Side-chain swaps in a nanobody against a Faecalibaculum PTS EIIB protein

The nanobody covers a surface of the Faecalibaculum PTS EIIB type-3 domain-containing protein where strands bearing tyrosines and glutamates meet loops and a partly hydrophobic helix.

Target sequence: MRRQTAGFDREQSRRNAGCIHKDLAALHLDNVCISRKPGQEGMDICTDRYKAMISFHDDIIELYIEERLTGALVYYLHFETYDYEESMNNLRSFFDVLLERKPVPGTECTAAEGMRILICCTSGITSSMYAQILQEKLEPAGVQVDARSYMMLEPADDQYDLILLAPQIRYALPDLQAQYGSDKVHMISAMDFATGSWSGLPLVS

Starting nanobody: QLQLVESGGGLVQAGGSMRLSCAASRNIINYEMGWHRQAPGKQRELVAKILGLMTSYADSVKGRFTISRDNTKNTVYLQMNSLKVEDTAVYYCAALKVYNNRQYWGQGTQVTVSS

Predicted structure:
Amino acid sequence: MRRQTAGFDREQSRRNAGCIHKDLAALHLDNVCISRKPGQEGMDICTDRYKAMISFHDDIIELYIEERLTGALVYYLHFETYDYEESMNNLRSFFDVLLERKPVPGTECTAAEGMRILICCTSGITSSMYAQILQEKLEPAGVQVDARSYMMLEPADDQYDLILLAPQIRYALPDLQAQYGSDKVHMISAMDFATGSWSGLPLVS
Amino acid sequence: QLQLVESGGGLVQAGGSMRLSCAASRNIINYEMGWHRQAPGKQRELVAKILGLMTSYADSVKGRFTISRDNTKNTVYLQMNSLKVEDTAVYYCAALKVYNNRQYWGQGTQVTVSS
Repeated sequence: MRRQTAGFDREQSRRNAGCIHKDLAALHLDNVCISRKPGQEGMDICTDRYKAMISFHDDIIELYIEERLTGALVYYLHFETYDYEESMNNLRSFFDVLLERKPVPGTECTAAEGMRILICCTSGITSSMYAQILQEKLEPAGVQVDARSYMMLEPADDQYDLILLAPQIRYALPDLQAQYGSDKVHMISAMDFATGSWSGLPLVS
Repeated sequence: QLQLVESGGGLVQAGGSMRLSCAASRNIINYEMGWHRQAPGKQRELVAKILGLMTSYADSVKGRFTISRDNTKNTVYLQMNSLKVEDTAVYYCAALKVYNNRQYWGQGTQVTVSS
């Protein structure tokens, strides 16, 4: 688990961020107000319904959307850019919400009674946010939802029924599926993670 | 349940500086933290907010005010420089829990800028 593609290819990650920044700096969208900040900080984007920000910090991108009338936070995603294709997938999900190409998914879910779920990310911070919301929804069914940094996974974590990976650690999917089983280890989509939803997860109804 | 307690307000001369603090009863990394203010006879307005590495400011305070946080102390700060009489208000700390959008407020701290 120590040997991660992102840690090895820091220079590629920075090049990817630079490429993405350049593409976004040239972005033109009809009926959308775009305001660019000096330097590499990113941009503000306004639509009729949403106020959004894209922020760059070295090889980290943050994506943020709030609803203008209510101030409600509807989308937040924080990721490193070592995987260009995954980074573009994250941006696609962001623009799908911002431009109203897709609705924000609903939060209805159920799971088998007593199920044990582990949420993993690069750090415990965002996975803890997601795990707490999911646990609040599933608490009546006696479901246990825990969060753990990818770096802190242990062999005993095989005792979970599901191990769900945040979008930021998609690169770890093959290794974790080999270690814990491909039927146990699944990705949380960028859309679900960023909006606090679980429409694509293998939870029972 | 998140409790927020503001401190650091008081009287200051125009052109001066002041630092507000907001102590949270638990870890704030999972919250969008913010400062709002309400001047006499006016509606409460957003001053600054912070989530992750992102910050945002009202136009009236850009370049003069800085929001920051110290996650090891569960504390959010508002550094206010080049203060103006128009900055006189009660300043409130606010927290918005990511994903469920539950909002929490402090009791407020008075800032008075004299000329």

All structures are predicted, and every binding outcome is computed from their interfaces rather than measured. Numbering runs sequentially along each chain and follows no antibody scheme. Each variant is built on and compared with the template, the best design so far.

The first swap is E32Y in CDR1. Binder Glu32 packs against and hydrogen-bonds to target Tyr64, close to the like-charged Glu66. The swap is notable because it severely impairs predicted binding. No reliable pose emerges; a bulky ring may cost more here than relief of charge repulsion can repay.

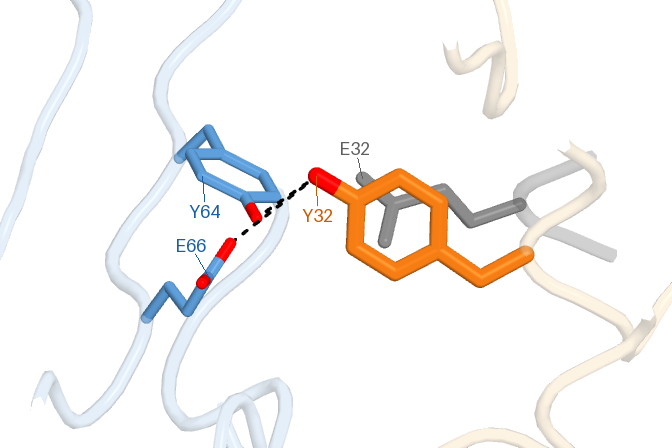
E32Y is shown near target Tyr64 and Glu66, with the old side chain gray, the new one orange and target residues blue. Only one of the repeated predictions is pictured each time, with dashes for its possible hydrogen bonds; the discussion ignores those that don't recur across predictions.

T55F/N101W replaces CDR2 Thr55, which grazes target Lys37 and Met53, and CDR3 Asn101, which rests on target Ala72 and hydrogen-bonds to the Leu73 backbone. In this variant, the modelled interaction is greatly weakened. The binder cannot be placed with confidence, and either large ring could be responsible.

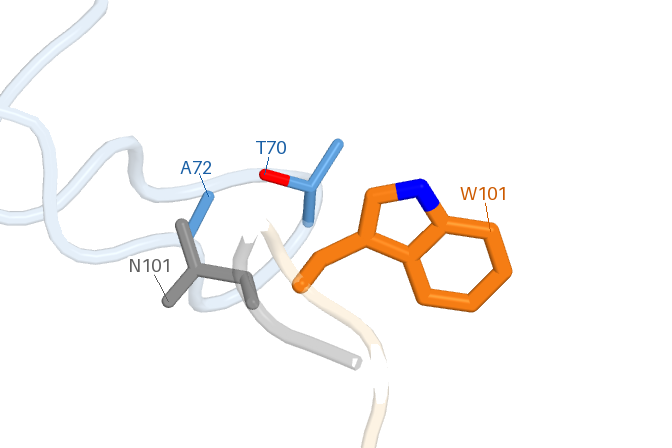
N101W is shown near target Thr70 and Ala72, with the template overlaid on the variant's pose.

Y99G removes a CDR3 side chain that lies against target Ile133, Ala194, Thr195 and Gly196 and hydrogen-bonds to the Phe193 backbone. According to the prediction, the binder becomes far worse at holding the target. Its placement is uncertain, probably because glycine gives up these contacts and loosens the loop.

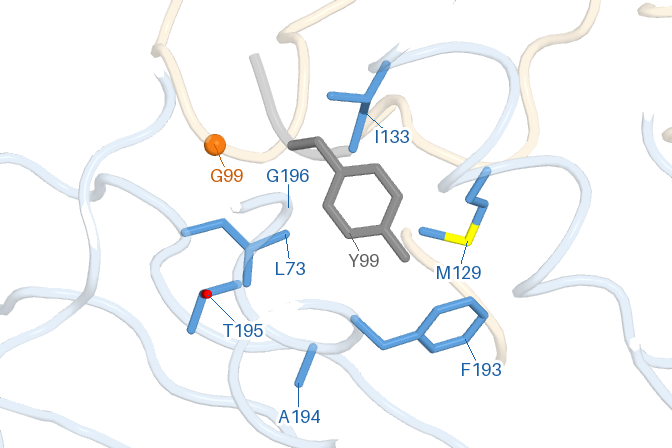
Y99G is shown with target Ile133 and the stretch from Phe193 to Gly196.

S56D/N101Y changes CDR2 Ser56, in marginal contact with target Lys51, and binder Asn101, beside target Ala72 and Leu73. The pair amounts to a non-event for predicted binding and is not kept. Asp56 finds no stable partner, while Tyr101 keeps the Ala72 contact without the hydrogen bond. Target Leu73 loses contact with binder Val98 but gains a backbone hydrogen bond with binder Tyr99, so the changes may cancel.

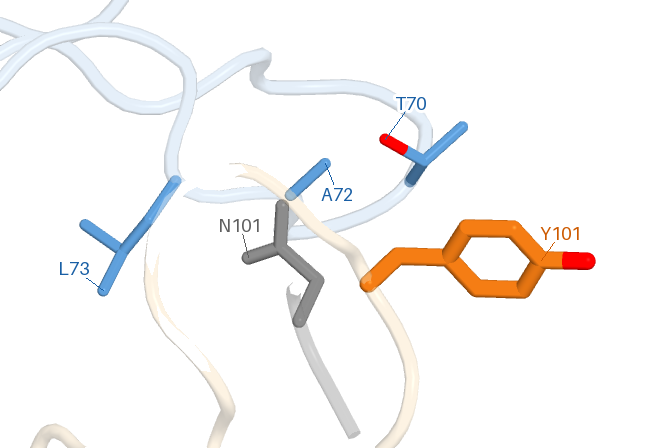
N101Y is shown beside target Thr70, Ala72 and Leu73.

N100V/N101M alters CDR3 Asn100, which skims target Glu136, together with Asn101 and its Ala72 and Leu73 contacts. The computed effect on binding is unfavorable. Val100 makes no lasting contact, Met101 rests on Ala72, and binder Asn30 gains a hydrogen bond to the target Met129 backbone. The Asn101 hydrogen bond disappears, as it does in S56D/N101Y, so the contacts do not clearly explain the decline.

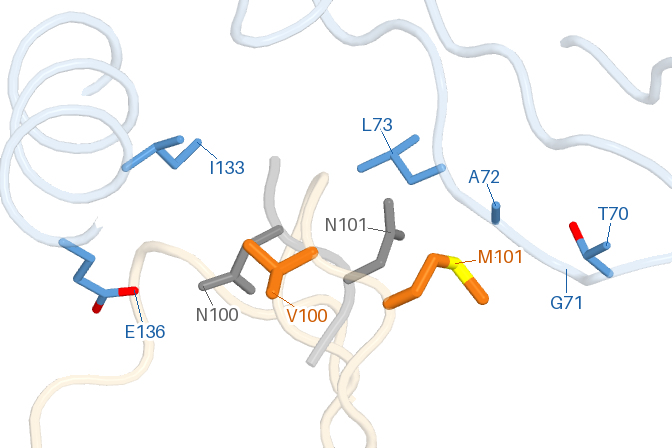
N100V/N101M is shown with target Ala72, Leu73, Ile133 and Glu136.

L53K/L96M replaces CDR2 Leu53, which packs against target His57, Ile60 and Glu62 and bonds to Glu62 through its backbone, and CDR3 Leu96, which brushes target Gly71 and Leu73. The pair merits attention because it sharply impairs predicted binding. No dependable pose results. A charge may be poorly tolerated where Leu53 packs, although neither swap is tested alone.

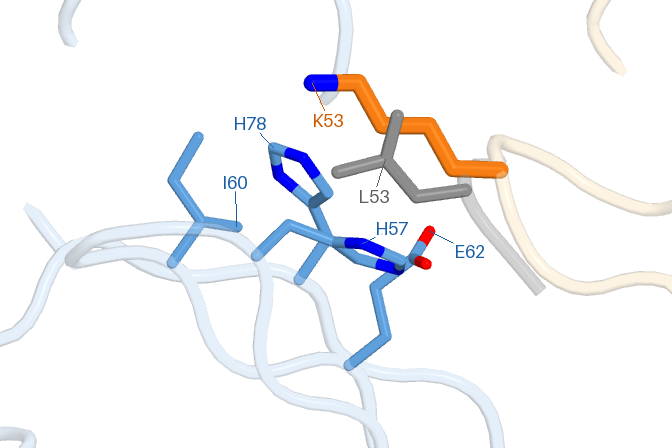
L53K is shown among target His57, Ile60, Glu62 and His78.

K49Y/Y99W changes CDR2 Lys49, which forms a salt bridge with target Glu66 and a hydrogen bond with Tyr64, and binder Tyr99, which contacts target Ile133 and Phe193 through Gly196. In this variant, the predicted interaction is much weaker. The pose is unresolved, and both the removal of the salt bridge and the bulk of tryptophan are plausible causes.

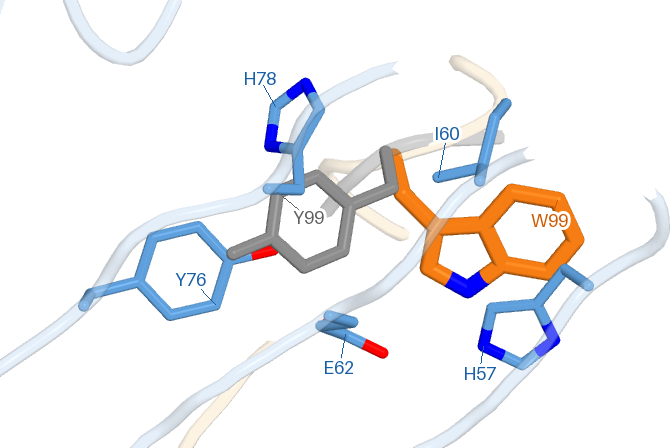
Y99W is shown with target His57, Ile60, Glu62, Tyr76 and His78, with the template overlaid on the variant's pose.

N30S shortens CDR1 Asn30, which leans on Met129 in the target helix. According to the prediction, it makes the binder better at holding the target, and this variant becomes the template. Ser30 hydrogen-bonds to target Gln132, binder Val98 reaches target Ile133, and binder Tyr99 pairs its backbone with that of target Leu73. The smaller polar group appears to fit the helix better and may help CDR3 settle.

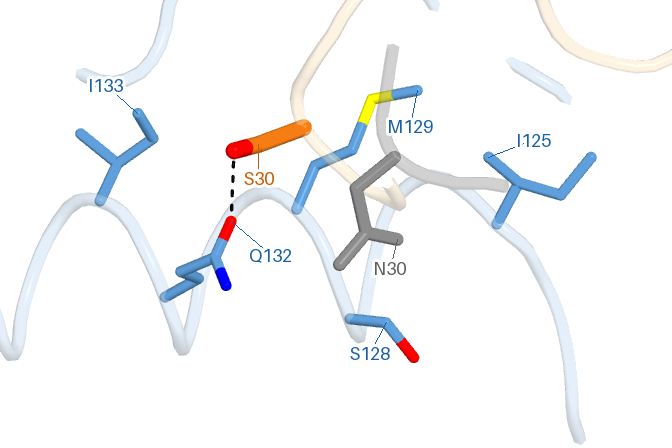
N30S is shown beside target Ser128, Met129, Gln132 and Ile133.

L51I/V98L reshapes CDR2 Leu51, which touches target Tyr64, Leu73, Tyr76 and Met129, and CDR3 Val98, which touches target Ile133. The pair represents a gain for predicted binding, and both swaps join the template. Ile51 keeps the tyrosine contacts, while Leu98 spans Leu73, Met129 and Ile133. Binder Ser30 adds packing against target Gln132, and binder Asn101 leaves target Ala72. Together the swaps probably fill this hydrophobic patch better.

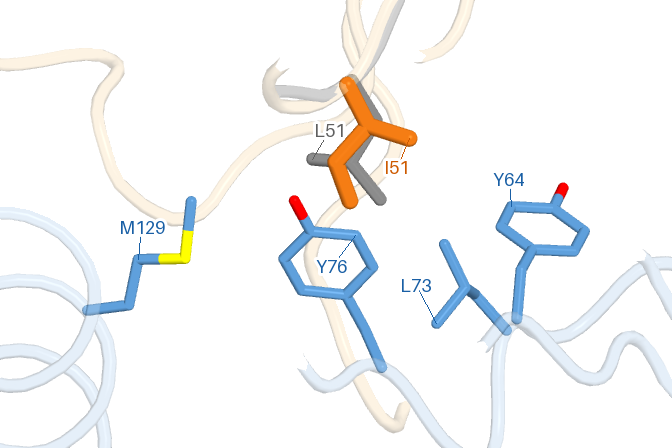
L51I is shown with target Tyr64, Leu73, Tyr76 and Met129.

L53Q/K97R replaces binder Leu53, now nestled among target His57, Ile60, Glu62 and His78, and CDR3 Lys97, the salt-bridge partner of target Glu136. Its modelled effect on binding is unfavorable. Arg97 preserves the bridge, whereas Gln53 retains only the backbone hydrogen bond to Glu62. Lost nonpolar packing at position 53 is the likelier cause.

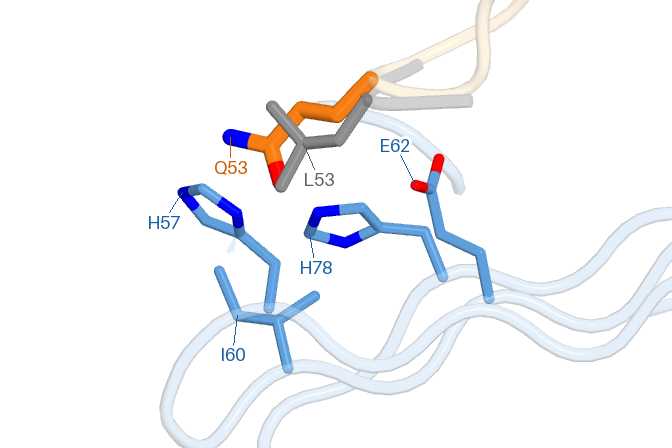
L53Q is shown among target His57, Ile60, Glu62 and His78.

M54L/L98W changes CDR2 Met54, which lies across target Met53, Glu62 and Tyr64, and binder Leu98, on target Leu73, Met129 and Ile133. The pair is of interest because it impairs predicted binding. Leu54 keeps the same partners, including a backbone hydrogen bond to Glu62. Trp98 trades Met129 for target Ala194 and Thr195, and binder Tyr99 loses its backbone bond to Leu73. The large ring may displace CDR3, though a cost from Leu54 cannot be excluded.

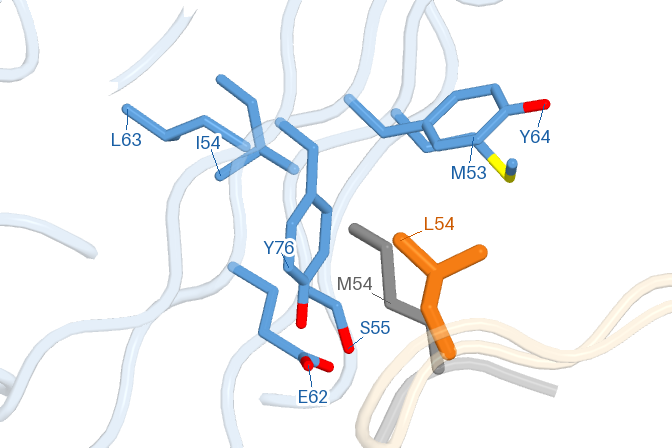
M54L is shown against target Met53, Ile54, Ser55, Glu62 and Tyr64.

S30K/L98I alters binder Ser30, which bonds to target Gln132 and touches Ile133, and binder Leu98, on target Leu73, Met129 and Ile133. The prediction makes this binder worse at holding the target. Lys30 instead bonds to target Thr126 and touches Met129, Ile98 lacks the Ile133 contact, and the backbone bond between binder Tyr99 and Leu73 is lost. The binder seems to shift along the helix, away from useful contacts.

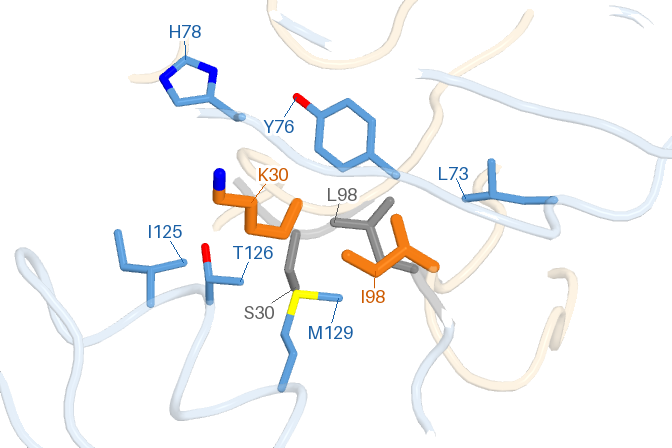
S30K/L98I is shown near target Leu73, Thr126 and Met129, with the template overlaid on the variant's pose.

E32Q/G52S changes binder Glu32, which bonds to target Tyr64 and packs against it and Leu73, and CDR2 Gly52, which scarcely reaches target Glu62 and Tyr76. The result is a large loss for predicted binding. Gln32 keeps the hydrogen bond but not the packing, and Ser52 bonds to Glu62. Binder Leu53 loses target His78, and binder Tyr99 loses its bond to Leu73. A side chain at position 52 may distort CDR2, or glutamine may suit position 32 poorly.

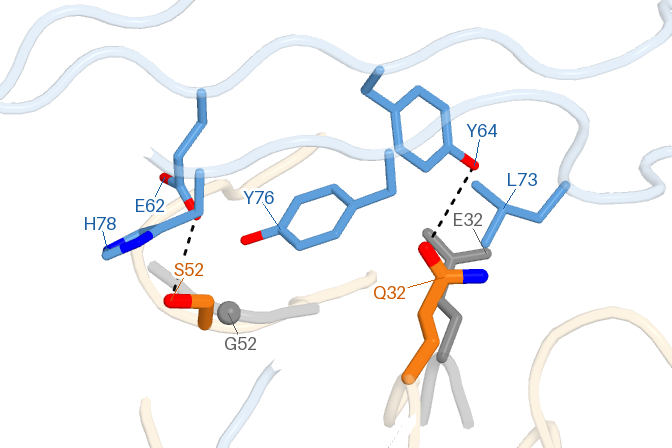
E32Q/G52S is shown with target Glu62, Tyr64, Leu73 and Tyr76.

L96Q/Y99R replaces binder Leu96, which only grazes target Gly71, and binder Tyr99, which contacts target Leu73, Val74, Ile133 and Ala194 through Gly196. In this variant, the predicted interaction is strengthened, and both swaps enter the template. Gln96 hydrogen-bonds to the Gly71 and Leu73 backbones. Arg99 keeps the backbone pairing with Leu73, lies along target Val74, Val104 and Thr195, and bonds to Ser197 and the Pro105 and Thr195 backbones. These long polar side chains likely suit the exposed backbone of the target's loops, though their separate contributions are unknown.

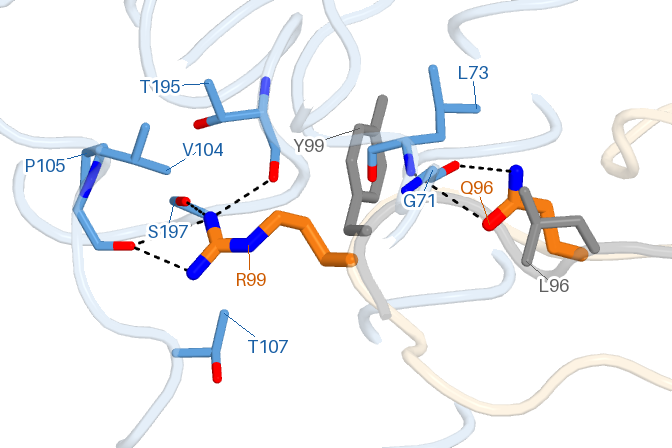
L96Q/Y99R is shown with target Gly71, Leu73, Val104, Pro105, Thr195 and Ser197.

K97R changes binder Lys97, which rests on target Ile133 and forms a salt bridge with Glu136. According to the prediction, the binder is about as good at holding the target as before, and the template stands. Arg97 makes the same contacts, suggesting that either positive residue serves. This also points to L53Q as the liability in L53Q/K97R, although the templates differ.

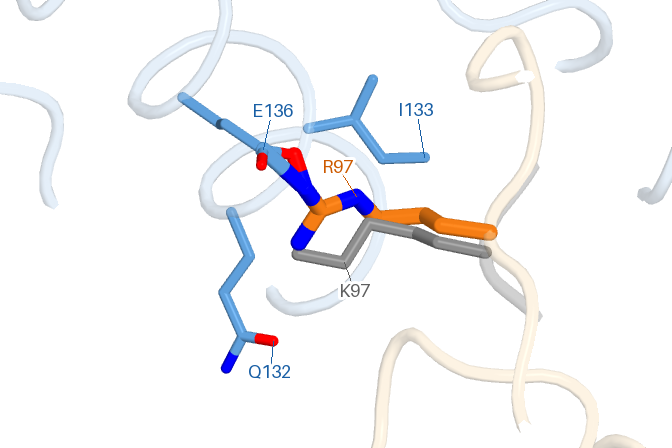
K97R is shown beside target Gln132, Ile133 and Glu136.

The best design carries N30S/L51I/L96Q/V98L/Y99R. It is predicted to bind far better than the starting nanobody, and its interface is modelled with confidence.

Final sequence: QLQLVESGGGLVQAGGSMRLSCAASRNIISYEMGWHRQAPGKQRELVAKIIGLMTSYADSVKGRFTISRDNTKNTVYLQMNSLKVEDTAVYYCAAQKLRNNRQYWGQGTQVTVSS

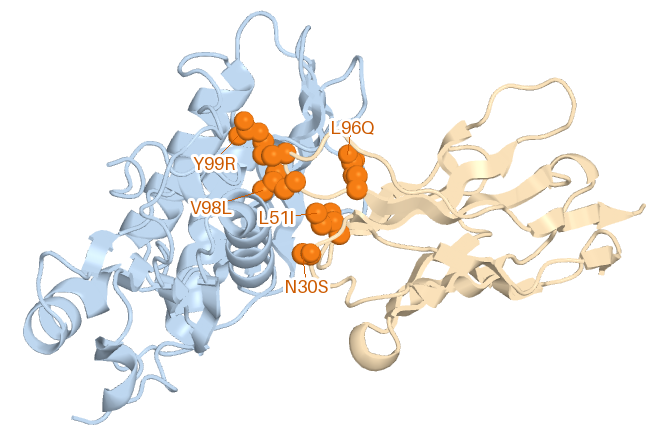
The final complex is shown with the target pale blue, the binder pale orange and side chains that differ from the start as orange spheres.

Over the target's strands, the predictions favor a binder with nonpolar side chains at positions 51, 53 and 54, flanked by Glu32 and Lys49, which bond to target Tyr64, with Lys49 also pairing with Glu66. Along the helix, they favor a small polar residue at binder position 30 for target Gln132, a positive charge at 97 for Glu136, and leucine at 98, tested together with isoleucine at 51. At the target's loops, they favor binder Gln96 and Arg99 as a pair that hydrogen-bonds to exposed backbone.

The predictions disfavor tyrosine at binder position 32 and glycine at 99. On the less direct evidence of paired swaps, they also argue against polar or charged residues at 53, tyrosine at 49, lysine at 30, tryptophan or isoleucine at 98, and E32Q/G52S. None of the variants that alter the lightly engaged positions 55, 56, 100 and 101 brings a predicted gain.